# A helical minibinder against an HTH hxlR-type domain-containing protein

Target, the HTH hxlR-type domain-containing protein: MERKISDEECPVRKSMQIFAGKWTLLIIFQINRRIIRYGELKRAIPGISEKMLIDELKFLCGKGLIKKKQYPEVPPRVEYSLTPLGEKVLPIIDEIAKFGMENL

Starting minibinder, 93 residues: SDAVPSPNETDEEKIARLTRQLRRLIRQARRYGRNARRHLRRAEALVAAGDDSEDVKREKDEDAYNILANRMFYKLARRTIRRIRRELRRLRQ

This is the structural model for those sequences.
Amino acid sequence: MERKISDEECPVRKSMQIFAGKWTLLIIFQINRRIIRYGELKRAIPGISEKMLIDELKFLCGKGLIKKKQYPEVPPRVEYSLTPLGEKVLPIIDEIAKFGMENL
Amino acid sequence: SDAVPSPNETDEEKIARLTRQLRRLIRQARRYGRNARRHLRRAEALVAAGDDSEDVKREKDEDAYNILANRMFYKLARRTIRRIRRELRRLRQ
Repeated sequence: MERKISDEECPVRKSMQIFAGKWTLLIIFQINRRIIRYGELKRAIPGISEKMLIDELKFLCGKGLIKKKQYPEVPPRVEYSLTPLGEKVLPIIDEIAKFGMENL
Repeated sequence: SDAVPSPNETDEEKIARLTRQLRRLIRQARRYGRNARRHLRRAEALVAAGDDSEDVKREKDEDAYNILANRMFYKLARRTIRRIRRELRRLRQ
């Protein structure tokens, strides 16, 4: 079976692989331009299962949108922040939200 | 639509348009805030019930999503409200 290369050549399709994630834009917005501890992020999303949040953070890390830093404390402190690529998503979120709030 | 400026818009027309937009955004922000609180109450009630069924876990994740989404829209609406208020102050100087 031969793989089509059209998805890799279409920037819109590539972008939607990131943006179509249910939690992607919301978590990026929640982190913003700060450094946030895992516990603080989990508390900011009341009701989210630990499995769901960990899976989404792994996905975002794997896409290079966020970075993880672990400190040698007891228990270990884990912090997240946006990468330079992840920070480029913030104005896109603003424009998507502006369109929806003003037109829909 | 009062969201689309006329190319020949006067300052007075712009003030009126922005004022209407501001009122709409304030109503939207209030709605986002109410929605977030409603979903938070639902999520808290589900946790208190202690039901660990897969259906309840899905409901809690949906409430978590809606809390986060509505809080994001609230914050963005408030940001836009502040921008519009600054522009109105500038136009009225």

The site centred on a hydrophobic patch formed by target Trp23, Leu26 and Phe29. To one side lay Lys22 and the loop from Ile45 to Ser49, and to the other a helix bearing Ile93, Asp94, Ala97 and Met101. The binder laid its second helix across this surface, with support from its first.

All structures and binding outcomes here were computed predictions, not measurements. Each mutant was made from and compared with the reference, the best design up to that point.

## 1. Y65W

Binder Tyr65, in helix 2, rested against target Lys22, Trp23 and Leu26. Following Y65W, the target was predicted to be bound better, and this mutant became the reference. Tryptophan kept those neighbours and added a hydrogen bond to the Lys22 backbone, probably through its indole NH.

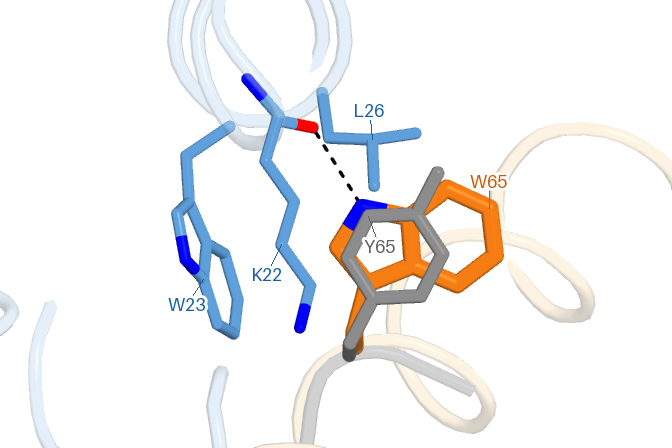
Y65W, with the old side chain gray, the new one orange, and target Lys22, Trp23 and Leu26 blue. These views use one predicted model apiece and draw its polar contacts as dashes; the text follows the consensus of the predictions, so the two can differ.

## 2. A77W

Ala77, farther along binder helix 2, only grazed target Met101. A77W gave a far worse predicted binder and was dropped. The complex could no longer be modelled reliably, perhaps because an indole had no room against the target helix.

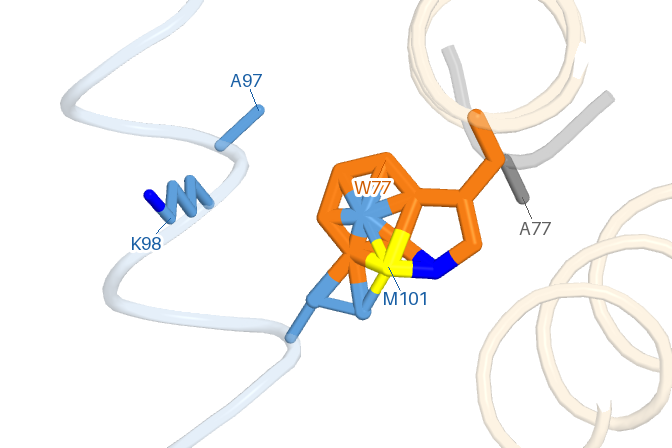
A77W beside target Ala97, Lys98 and Met101.

## 3. W65Q

Binder Trp65 hydrogen-bonded to the target's Lys22 backbone and lay against Lys22, Trp23 and Leu26. The predicted effect of W65Q was a severe impairment, so tryptophan stayed. No dependable binding arrangement emerged. Glutamine can also donate a hydrogen bond, but presumably could not replace the broad aromatic surface.

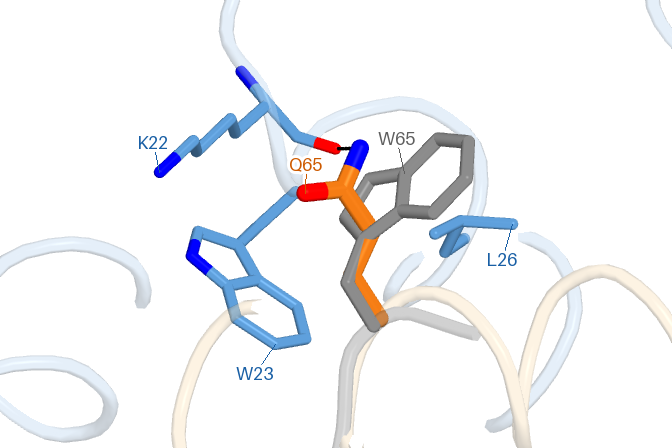
W65Q with target Lys22, Trp23 and Leu26.

## 4. R79K

Arg79 of binder helix 2 formed a salt bridge with target Asp94. With R79K, the modelled complex stayed about as strong as before, and arginine was retained. Lysine made the same bridge, suggesting that either positive side chain would serve.

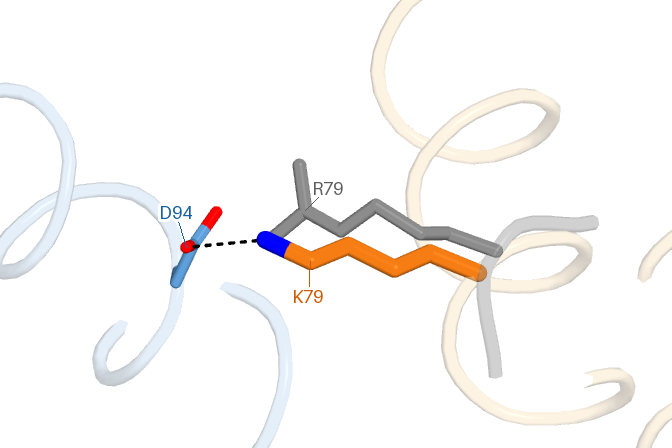
R79K opposite target Asp94.

## 5. A69E

Binder Ala69 sat in the middle of the interface, against target Leu26. The predicted interaction of the A69E mutant lost much of the reference's strength, and the change was discarded. Its placement on the target was uncertain. Burying a larger, charged side chain against leucine was probably too costly.

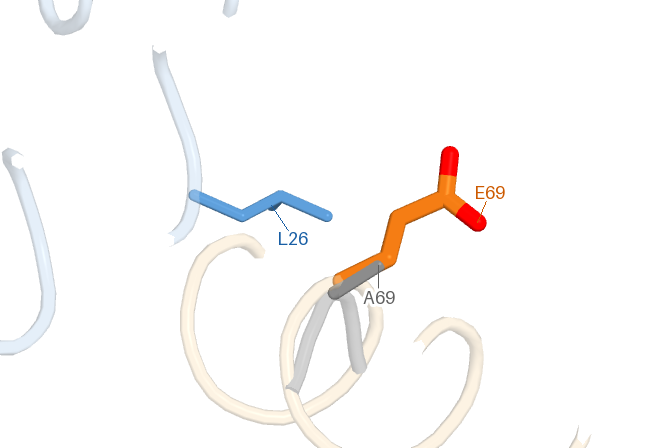
A69E next to target Leu26.

## 6. M72F

Met72, a turn farther along the binder helix, nestled among target Leu26, Phe29 and Ile93. Following M72F, binding was expected to be far worse, so methionine remained. No trustworthy complex was obtained. Although hydrophobic, the rigid ring may not have fitted a space that flexible methionine could follow.

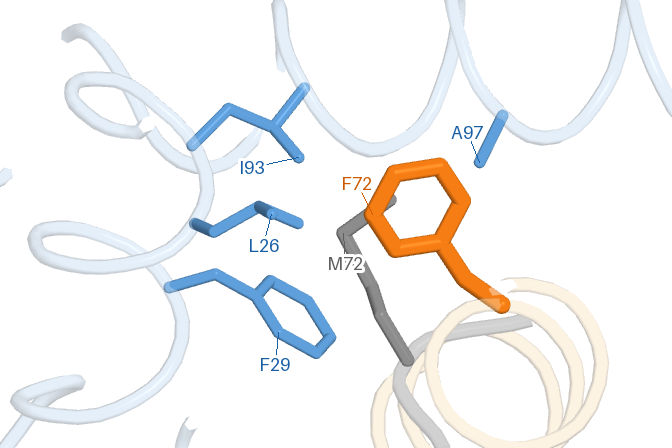
M72F among target Leu26, Phe29, Ile93 and Ala97.

## 7. W65F

Binder Trp65 combined packing against target Lys22, Trp23 and Leu26 with its hydrogen bond to Lys22. W65F made a worse binder in the prediction and was not kept. Phenylalanine preserved the packing but lost the bond, and binder Asp61 lost contact with target Met52. Its milder penalty relative to glutamine suggested that the ring mattered most, with tryptophan's size and hydrogen bond adding to it.

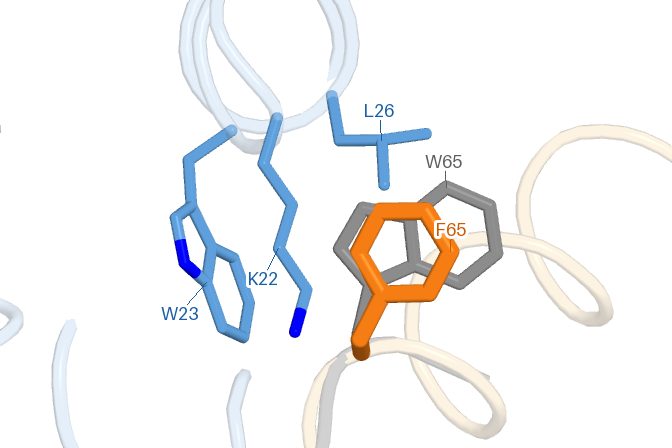
W65F beside target Lys22, Trp23 and Leu26.

## 8. M72I

Binder Met72 reached from target Leu26 and Phe29 across to Ile93. For M72I the computed outcome was an impairment, and the reference stood. Isoleucine touched Leu26 and Phe29 but missed Ile93, while binder Phe73 parted from target Met101 and binder Lys75 from Phe29. Together with M72F, this suggested a preference for a long, unbranched side chain.

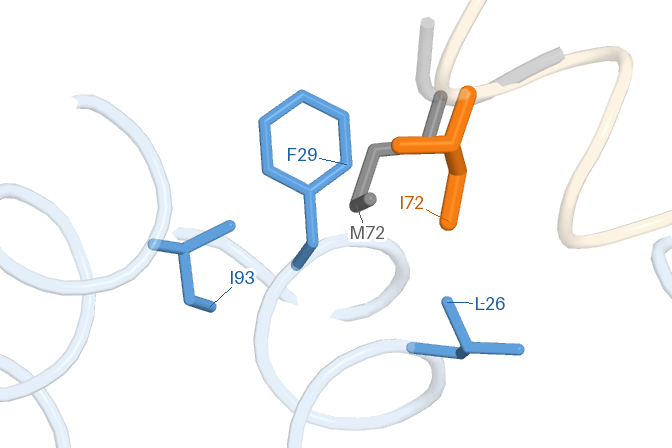
M72I with target Leu26, Phe29 and Ile93.

## 9. K57Q

Lys57, early in binder helix 2, had no consistent contact with the target. Owing to K57Q, the modelled complex strengthened, and the change joined Y65W in the reference. Glutamine hydrogen-bonded to the backbone of target Gly47 and leaned on Ser49. Its neutral amide seemed well suited to the loop's accessible main chain.

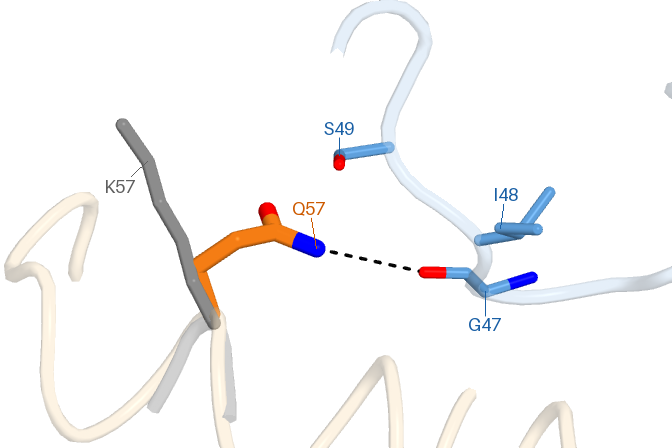
K57Q near target Gly47, Ile48 and Ser49.

## 10. K60L

Binder Lys60, in helix 2, lay against target Gly47. The K60L mutant's predicted interaction lost strength against the reference, so lysine was kept. Leucine still touched Gly47, and the contacts did not explain the loss.

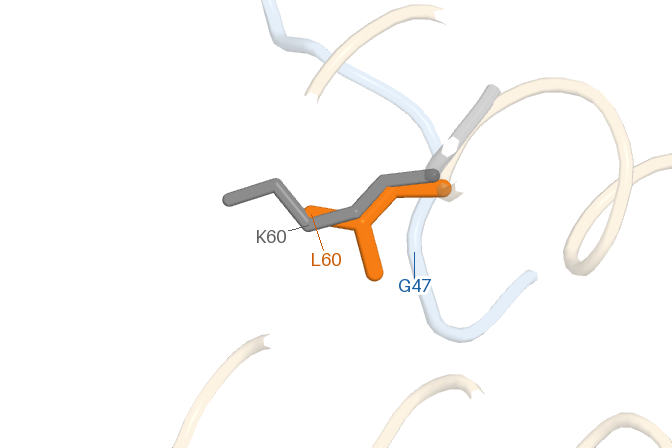
K60L beside target Gly47.

## 11. L76R

Leu76 of binder helix 2 leaned against target Phe29. Following L76R, the target was predicted to be bound far less well, and the change was rejected. Arginine contacted target Met101 instead, and binder Met72 lost target Ile93. A long, charged side chain probably unsettled the neighbouring hydrophobic packing.

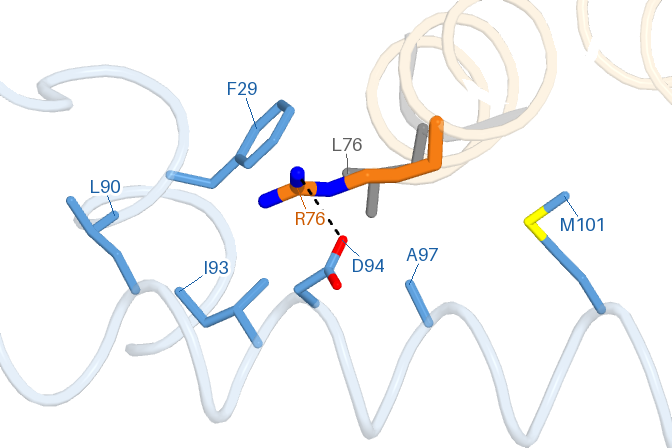
L76R with target Phe29, Ile93, Asp94, Ala97 and Met101.

## 12. F73N

Binder Phe73, also in helix 2, covered target Ala97 and Met101. F73N yielded a worse predicted binder and was set aside. Asparagine only brushed Met101, binder Gln28 lost its hydrogen bond to that residue's backbone, and binder Met72 left target Ile93. Binder Leu76 and Ala77 picked up Ala97 and Met101 respectively, but apparently could not make up for the ring.

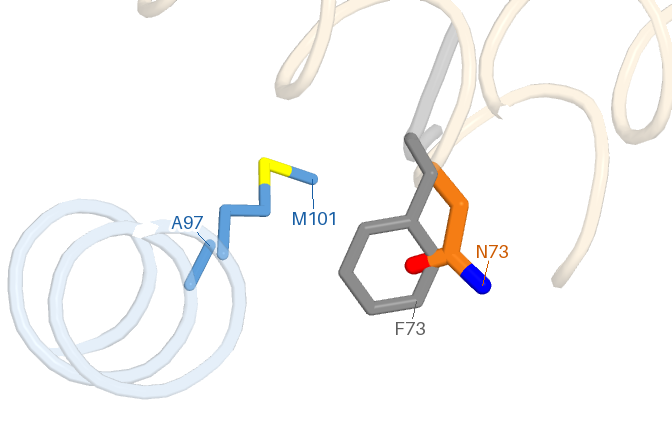
F73N opposite target Ala97 and Met101.

## 13. A43V

Ala43, in binder helix 1, made no lasting contact with the target. The prediction for A43V was an improvement, and it was carried into the reference. Valine reached target Pro46 and Gly47, while binder Asp61 gained a further hydrogen bond to target Ser49. The added methyl groups likely filled a gap beside the loop.

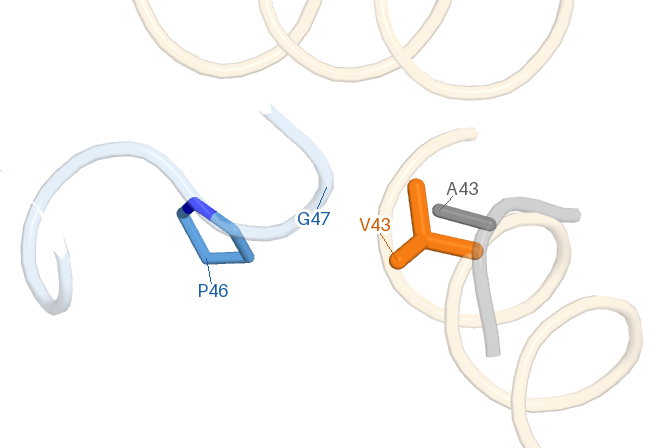
A43V next to target Pro46 and Gly47.

## 14. Q21R

Gln21 of binder helix 1 made only glancing contact with target Glu102. With Q21R, the complex was predicted to hold about as before, and the reference was unchanged. Arginine did form a salt bridge with Glu102, but competition from water may have left it little net value.

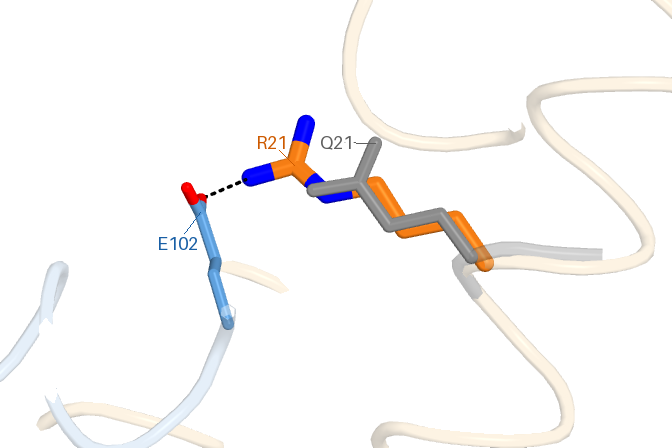
Q21R near target Glu102.

## 15. K75F

Binder Lys75, in helix 2, lay alongside target Phe29. The K75F mutant's interaction roughly kept the predicted strength of the reference, and the change was not adopted. Phenylalanine also met Phe29, so lysine's aliphatic stretch may already have supplied enough packing.

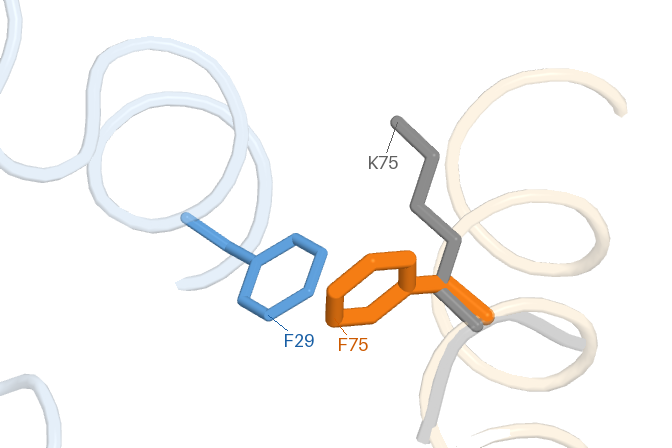
K75F beside target Phe29.

## 16. D52N

Asp52 sat in a binder loop with no regular target partner. D52N brought essentially no change in predicted binding, and aspartate stayed. Asparagine found no partner either, as one would expect away from the interface.

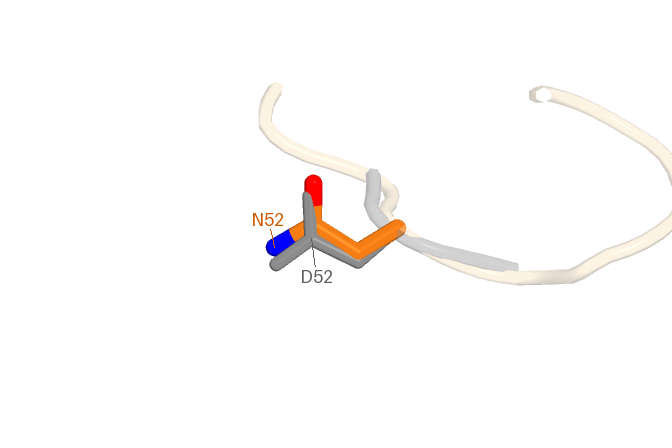
D52N, with no target residue near enough to be drawn.

## The final design and what the target favors

The best design carried A43V/K57Q/Y65W and was predicted to bind far better than the start, with a confidently modelled interface.

Final sequence: SDAVPSPNETDEEKIARLTRQLRRLIRQARRYGRNARRHLRRVEALVAAGDDSEDVQREKDEDAWNILANRMFYKLARRTIRRIRRELRRLRQ

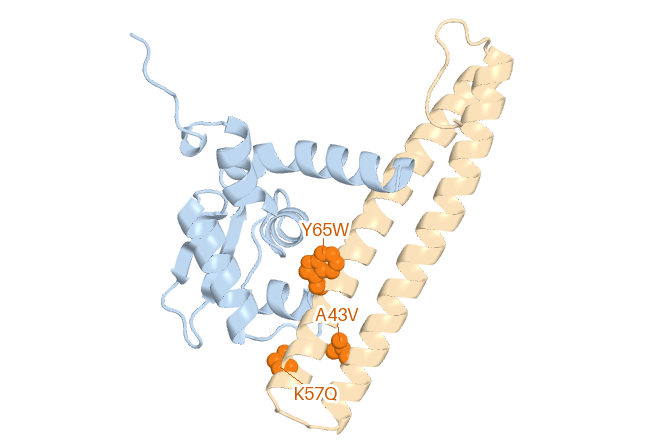
The final complex, with the target pale blue, the binder pale orange and the A43V/K57Q/Y65W side chains as orange spheres.

The predictions favored a closely fitted hydrophobic face on binder helix 2. Tryptophan at 65 covered target Trp23 and Leu26 and bonded to the Lys22 backbone. Small Ala69 and flexible Met72 suited target Leu26, Leu76 suited target Phe29, and aromatic Phe73 suited target Ala97 and Met101. Binder Leu68 was also central, though never varied.

At the target's Pro46 to Ser49 loop, they favored valine at binder position 43, a hydrogen-bonding amide at 57 and lysine over leucine at 60. Either arginine or lysine at 79 paired with target Asp94, and the changes tried at binder positions 21, 52 and 75 mattered little. They argued against charge at 69 or 76, great bulk at 77, a ring or β-branch at 72, and smaller polar replacements for the aromatics at 65 and 73.